# A helical minibinder against IspD

The target was 2-C-methyl-D-erythritol 4-phosphate cytidylyltransferase (IspD) from Gammaproteobacteria, an enzyme of isoprenoid precursor synthesis. The site was made largely of loops, bordered by helix and strand, and mixed charged side chains with nonpolar surface and exposed backbone.

Target sequence: MNPIQRNSDRCWSVVPAAGNGSRMQAVLPKQYLTLNNKTVIELTLGKLLHIAEISGVVVCHADSDTRFGELAIAKHPRIFAAIGGTERAHSVFNGLGYLRDMAQSDDADWVMVHDAARPCVSHASLERLLGHCRKTGRGAILASPVADTLKRQQANTPIITETVSRDNLWQAHTPQCFRLGELHAALKAALSTGVAITDEASAIEHCGGSVDLIEDSRDNIKITRPEDLALAGFILGQQALNW

Starting binder, 94 residues: SPSDDEQRARDEARLAELQGRLEELHREYEAADPDDKERRRDLIAQMRRVLSEVYDITQAMKEREKDPARIAELERFLDELWDEYADLFGKPRR

A model of the two together, with the target as the first chain:
Amino acid sequence: MNPIQRNSDRCWSVVPAAGNGSRMQAVLPKQYLTLNNKTVIELTLGKLLHIAEISGVVVCHADSDTRFGELAIAKHPRIFAAIGGTERAHSVFNGLGYLRDMAQSDDADWVMVHDAARPCVSHASLERLLGHCRKTGRGAILASPVADTLKRQQANTPIITETVSRDNLWQAHTPQCFRLGELHAALKAALSTGVAITDEASAIEHCGGSVDLIEDSRDNIKITRPEDLALAGFILGQQALNW
Amino acid sequence: SPSDDEQRARDEARLAELQGRLEELHREYEAADPDDKERRRDLIAQMRRVLSEVYDITQAMKEREKDPARIAELERFLDELWDEYADLFGKPRR
Repeated sequence: MNPIQRNSDRCWSVVPAAGNGSRMQAVLPKQYLTLNNKTVIELTLGKLLHIAEISGVVVCHADSDTRFGELAIAKHPRIFAAIGGTERAHSVFNGLGYLRDMAQSDDADWVMVHDAARPCVSHASLERLLGHCRKTGRGAILASPVADTLKRQQANTPIITETVSRDNLWQAHTPQCFRLGELHAALKAALSTGVAITDEASAIEHCGGSVDLIEDSRDNIKITRPEDLALAGFILGQQALNW
Repeated sequence: SPSDDEQRARDEARLAELQGRLEELHREYEAADPDDKERRRDLIAQMRRVLSEVYDITQAMKEREKDPARIAELERFLDELWDEYADLFGKPRR
């Protein structure tokens, strides 16, 4: 039984936004697509900035990114910029390192890692996530139960081999919220050993840590295709009416 | 219009209030024991929240403004305020 050494109620956010490949193909990165005269990344950052308890947001963009610094939101007092890495996990690691170098942060602080392409996260879900982490002292993620029947494909064929049970299966969303020092150490270990990780929770799990689920709305979509913009616009419009 | 004039008056009054609060917090920060790291971090967090609101109100005023000279004035206001507090927030001066 370990004694409690430190607690903090402070919260930060890290937004990996160093998406690649799209510049190599002359395609605008997804987070820079526009909706309602704002970029997707601006809408996403706006959701985080609405939460007063988030002390700052570190946006991790590619070294070659010439767009982020030109956005008005880049000058926001709570927005900081860091250079991301070659993969999403490296960008998150760099953003956590940026926070750890700040005089105003502590390893006991909470950090929400949030996708730049998820502009529809609700303020209520953000508040529930932070409230849960503060109350319990445990890290947690937003997630939704799998709704559709799942099928397993025979590799590289159109043939279905089985129906996979969805009992107790969840689709992970972001934000994912962990203590700054714990997450930084977990990512450092995973990156140093080459362990495959897909999100922040998987790094914590690999180190033997536990991660709680916080049920989220299916409206917290990730924009991955141009058609997702119309759906995001509808969701954002509904949130403004119901707020 | 009168409605626009009323909103402008409210925004300017709120900005003055926030600037007064920011100065108050800054004085508390400078007076705080340098070894009391939790107090100093809390004061910086409060100052950042106040500046965030100043930024949001000023951006809303700029978006409604049509006179380029007034827009430049609002931008200069933010730059000067930023230069005053940038070191506390770990951001480069303008």

All structures and outcomes here were computed predictions, not laboratory measurements.

At the start, binder helix 2 ran from target Arg10 and Asp106, past Trp12 and Arg78, to His76 and Pro77. Binder helix 3 and the tail after it also reached the site.

## 1. p.Ala45Val and p.Asp56His

For the mutant carrying p.Ala45Val and p.Asp56His, predicted association was disfavored relative to the start. In helix 2, Ala45 had grazed target Ser55, and Asp56 had hydrogen-bonded to target His76. The mutant could not be placed reliably on the target, and neither substitution could be blamed alone.

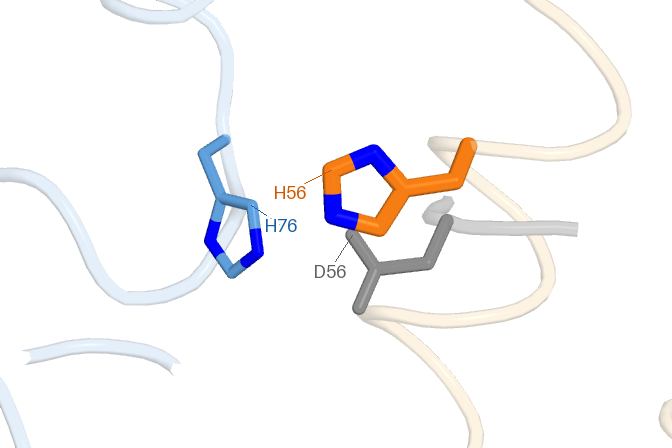
The p.Asp56His substitution beside target His76, with the old side chain gray, the new one orange and the target residue blue. Each close-up shows one of several predicted models, with close polar atoms joined by dashes; the text follows the consensus of the predictions, so the two can differ.

## 2. p.Trp82Leu

With p.Trp82Leu, predicted binding improved greatly over the start. The helix 3 tryptophan had only brushed target Pro77, whereas leucine packed against target Lys75 and Pro77. Binder Asp79 also gained a salt bridge to that lysine, and binder Phe89 reached the proline, suggesting that the smaller side chain let the helix settle closer. This became the best design so far.

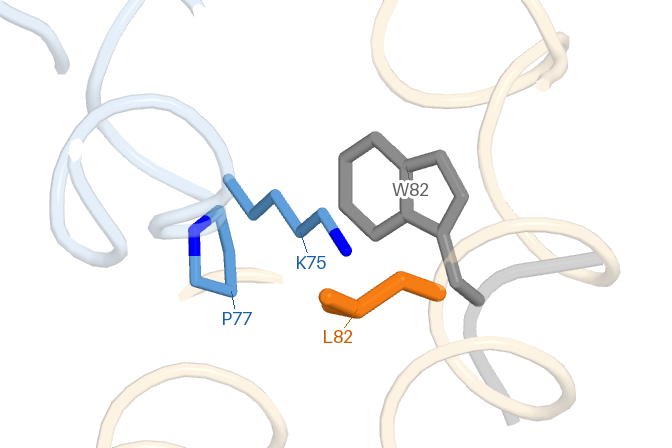
The p.Trp82Leu substitution with target Lys75 and Pro77.

## 3. p.Asp79Trp

Versus the best design so far, p.Asp79Trp was predicted to bind worse. The salt bridge from helix 3 to target Lys75 gave way to packing, and binder Leu82 lost that lysine, although binder Ser52 gained packing against target Arg78. The bulky ring may have disturbed its neighbor as well as removing a complementary charge.

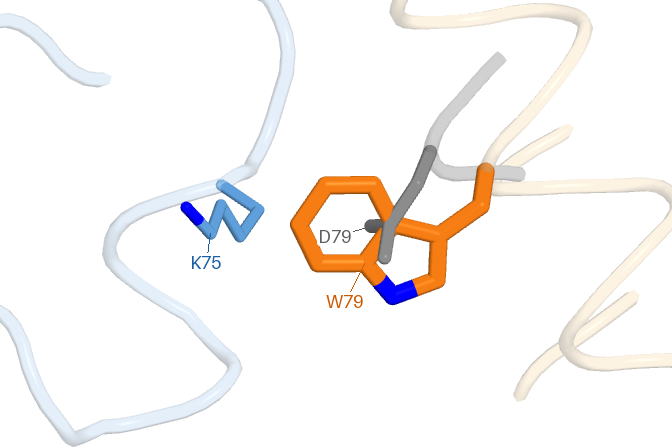
The p.Asp79Trp substitution beside target Lys75.

## 4. p.Leu88Lys

For p.Leu88Lys, the prediction was weaker binding. In helix 3, the backbone of Leu88 had hydrogen-bonded to target Gln104. Lysine held no lasting contact, and binder Phe89 came away from target Pro77. Since lysine offers the same backbone groups, a local shift of the helix seemed plausible.

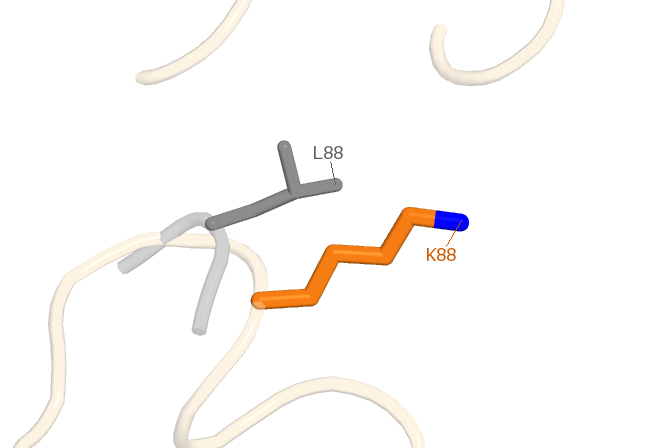
Close-up of the p.Leu88Lys substitution.

## 5. p.Gly90Ala

After p.Gly90Ala, modelled binding was reduced. This tail glycine had lightly touched target Phe80, Tyr98 and Gln104. Alanine made no steady contact, and binder Lys91 lost both its packing against target Phe80 and its hydrogen bonds to the backbone of target His76 and Ile79. Glycine probably allowed a turn that positioned the lysine.

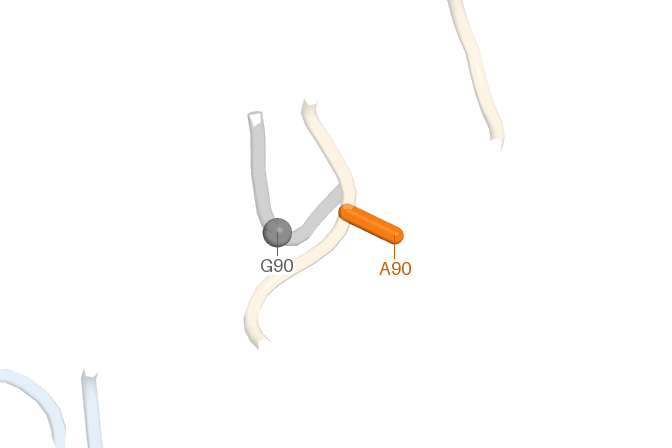
Close-up of the p.Gly90Ala substitution.

## 6. p.Glu63Asp

Swapped into the best design so far, p.Glu63Asp did not appreciably alter predicted binding. Neither acid at this helix 2 position engaged the target consistently, so shortening the side chain had little to disturb. Glutamate was retained.

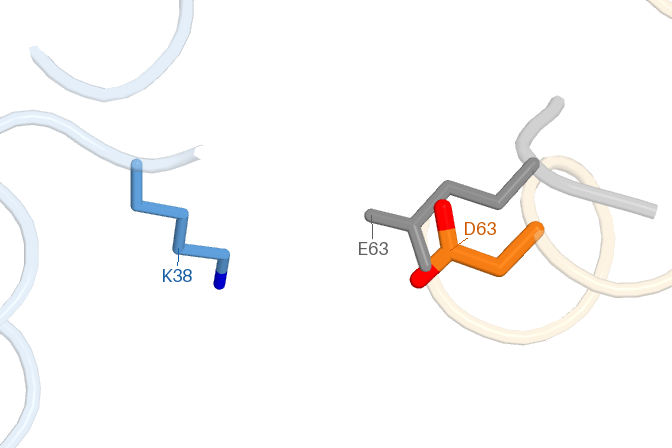
The p.Glu63Asp substitution with target Lys38.

## 7. p.Arg49Leu

For the binder carrying p.Arg49Leu, computed association was favored over the best design so far. Arg49, in helix 2, had lacked a stable partner, while leucine packed against target Ala52 and Arg78. A nonpolar side chain presumably suited the alanine methyl and the arginine's aliphatic stem better than another positive charge. Leu49 was carried forward with Leu82.

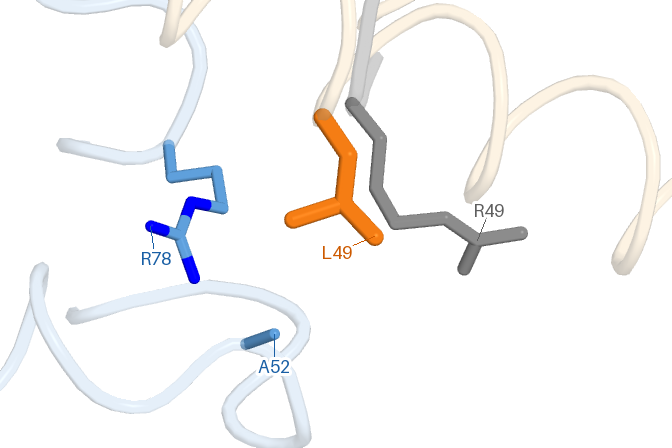
The p.Arg49Leu substitution with target Ala52 and Arg78.

## 8. p.Gly90Ile

With p.Gly90Ile, predicted binding deteriorated sharply. The glycine's glancing contacts with target Phe80 and Tyr98 disappeared, and binder Lys91 lost its packing against target Pro77 and its hydrogen bonds to the target backbone at His76 and Ile79. A branched residue likely fitted this turn even less well than alanine.

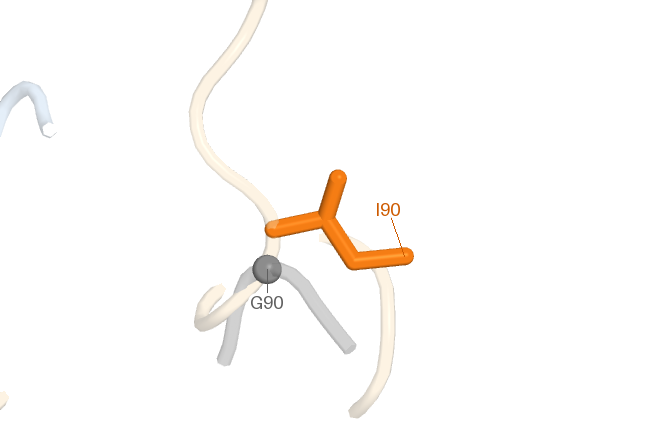
Close-up of the p.Gly90Ile substitution.

## 9. p.Leu51Met and p.Ser52Thr

Against the best design so far, the mutant with p.Leu51Met and p.Ser52Thr was expected to bind worse. In helix 2, methionine still met target Pro77, while threonine kept the hydrogen bond to target Arg78 and added packing against target His76. Binder Lys91 lost target Pro77, but the contacts offered no clear explanation, and the two effects could not be separated.

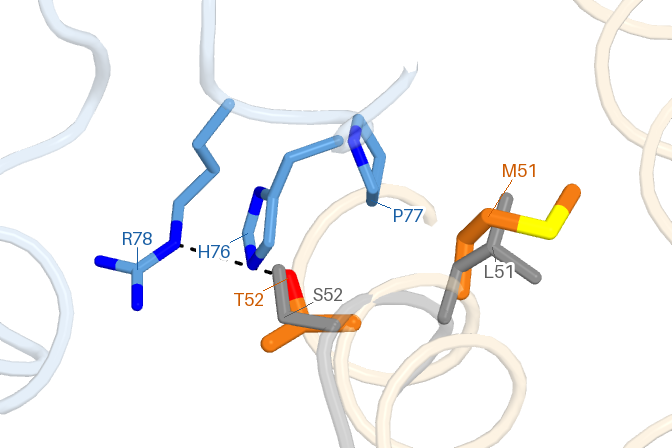
The p.Ser52Thr and p.Leu51Met substitutions with target His76, Pro77 and Arg78.

## 10. p.Tyr55Trp and p.Phe89Ile

For p.Tyr55Trp with p.Phe89Ile, the prediction was stronger binding. In helix 2, Tyr55 had hydrogen-bonded to the backbone of target Ala72 and Ile73 and rested on target His76 and Pro77. Tryptophan gave up those bonds but packed across all these residues and target Lys75. In helix 3, isoleucine kept phenylalanine's contact with target Pro77.

Binder Arg48 gained packing against target Trp12 and a hydrogen bond to target Gln104, while both it and binder Lys91 left the proline. The broader ring may have helped, but neither substitution was tested alone. Both were kept.

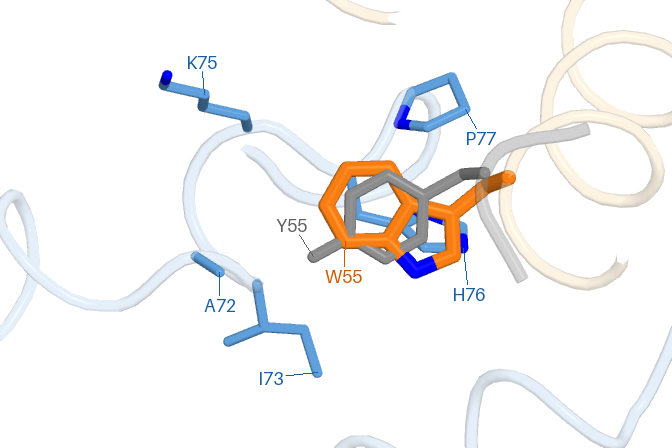
The p.Tyr55Trp substitution with target Ala72, Ile73, Lys75, His76 and Pro77.

## 11. p.Leu49Phe

After p.Leu49Phe, modelled binding was reduced. Leucine had touched target Ala52 and Arg78, whereas phenylalanine here reached only the alanine. The rigid, flat ring was perhaps a poorer shape for this patch.

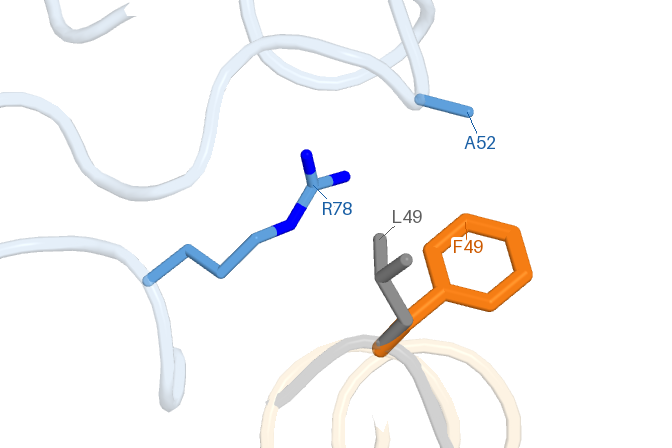
The p.Leu49Phe substitution with target Ala52 and Arg78.

## 12. p.Asp79Ser and p.Arg94Leu

Introduced together, p.Asp79Ser and p.Arg94Leu left predicted binding about the same. Serine forfeited the salt bridge to target Lys75, while leucine at the binder's C terminus packed against that lysine, which arginine had only skimmed. Either the effects offset each other or both were small. Neither substitution was kept.

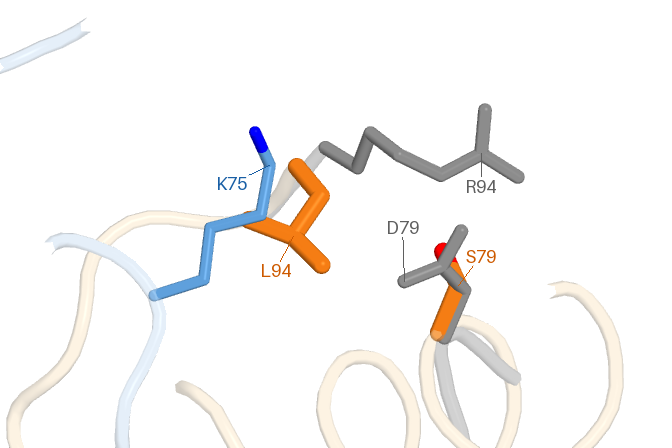
The p.Arg94Leu and p.Asp79Ser substitutions with target Lys75.

## 13. p.Asp42His and p.Leu49Phe

For the mutant carrying p.Asp42His and p.Leu49Phe, predicted association was disfavored. Position 42, in helix 2, had no steady target partner before or after. This time Phe49 kept target Ala52 and Arg78 and added Ile54 and Ser55, so lost contacts did not explain the result. Both phenylalanine mutants fared worse, hinting that fit mattered more than reach.

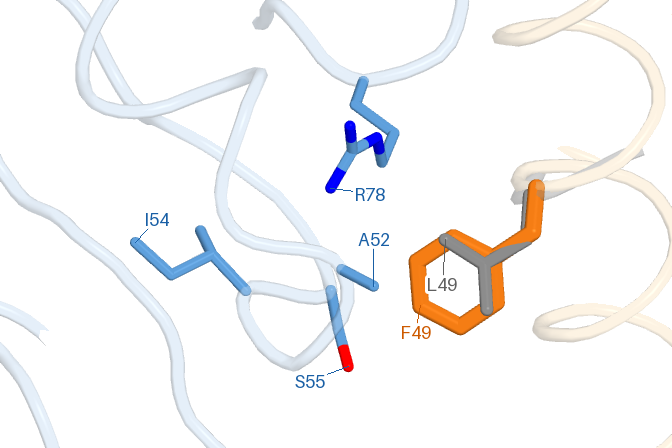
The p.Leu49Phe substitution with target Ala52, Ile54, Ser55 and Arg78.

## 14. p.Glu38Tyr

With p.Glu38Tyr, computed binding persisted essentially unchanged. This helix 2 position traded a salt bridge with target Arg10 for packing and a hydrogen bond with target Arg6, while binder Arg41 lost its bond to the backbone of target Ala103. The exchange apparently came out even, and glutamate stayed.

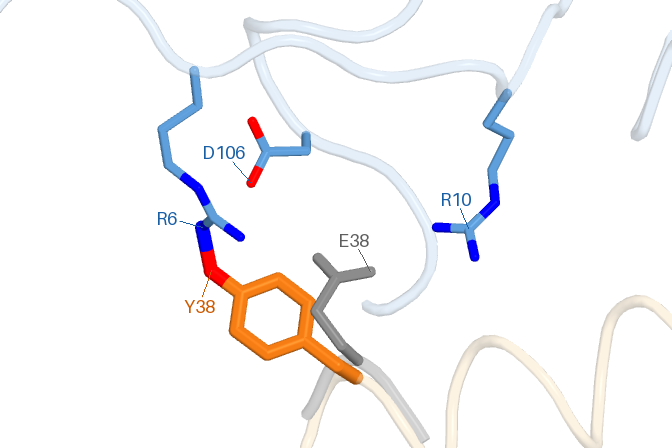
The p.Glu38Tyr substitution with target Arg6, Arg10 and Asp106.

## 15. p.Leu51Val

Versus the best design so far, p.Leu51Val was predicted to bind worse. Valine still touched target Pro77. Binder Arg48 switched its hydrogen bond from target Gln104 to the backbone of target Ser55, and binder Asp56 gained one to target His76. These contacts gave no obvious cause, though valine is shorter and less comfortable in a helix.

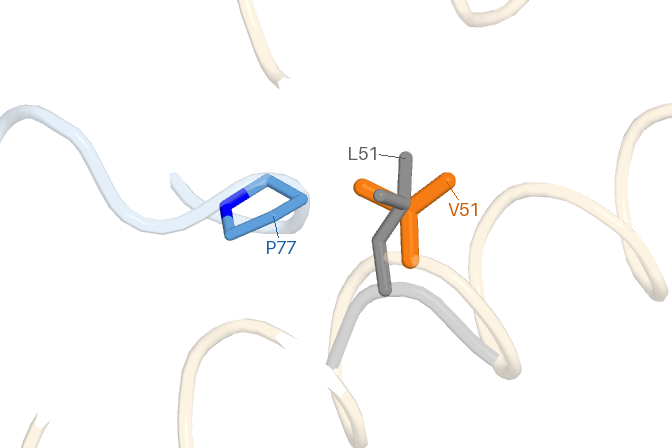
The p.Leu51Val substitution beside target Pro77.

## 16. p.Arg41Glu

For p.Arg41Glu, the prediction was weaker binding. Despite lying near the like charge of target Arg10, this helix 2 arginine had formed a salt bridge with target Asp106 and hydrogen bonds to the target backbone at Ala103 and Ser105. Glutamate merely packed against target Ala103 and Gln104. Binder Glu38 and Arg48 also lost target Arg10 and Trp12, respectively, although binder Ser52 gained contacts with target His76 and Arg78. The arginine's network seemingly outweighed any repulsion.

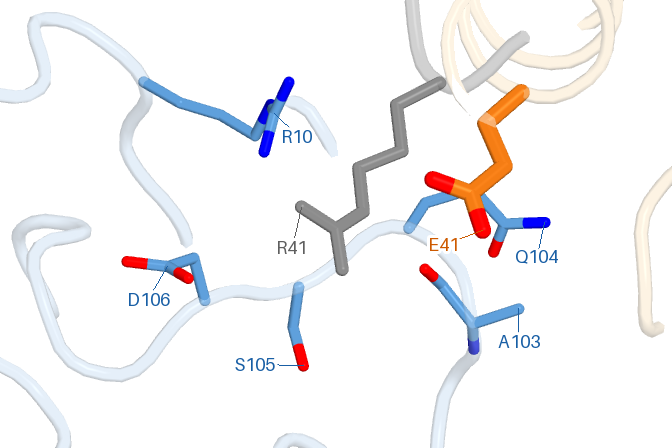
The p.Arg41Glu substitution with target Arg10, Ala103, Gln104, Ser105 and Asp106.

## The final design and the target's preferences

Mutant 10 was the best overall, combining p.Arg49Leu, p.Tyr55Trp, p.Trp82Leu and p.Phe89Ile. It was predicted to bind far better than the start, with a confidently modelled interface.

Final sequence: SPSDDEQRARDEARLAELQGRLEELHREYEAADPDDKERRRDLIAQMRLVLSEVWDITQAMKEREKDPARIAELERFLDELLDEYADLIGKPRR

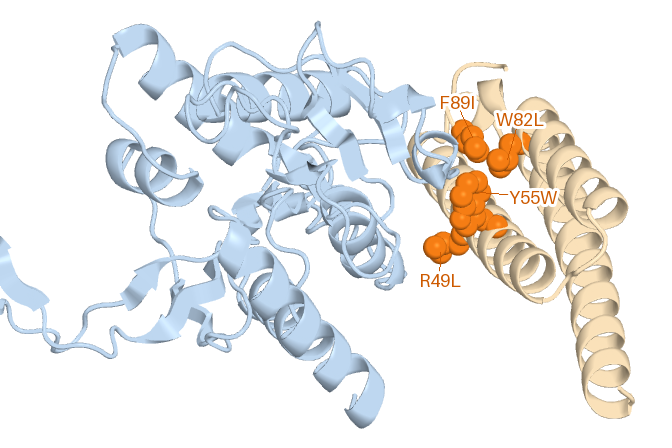
The whole final complex, with the target pale blue, the binder pale orange and side chains differing from the start as orange spheres.

The predictions favored a nonpolar cluster around target Pro77, built from binder Leu51, Trp55, Leu82 and Ile89, with leucine in place of tryptophan at 82 giving the largest gain. They also favored leucine at binder position 49, against target Ala52 and Arg78.

Polar binder residues flanked this cluster: Arg41 at target Asp106, Arg48 at target Trp12 and Gln104, Ser52 at target Arg78, and Lys91 along the target backbone, apparently positioned by binder Gly90. The binder's acids at 38 and 79 were replaceable in mutants that gained other contacts.

In the binder, the predictions argued against adding a side chain at 90, reversing the charge at 41, and placing lysine at 88, valine at 51, phenylalanine at 49 or tryptophan at 79.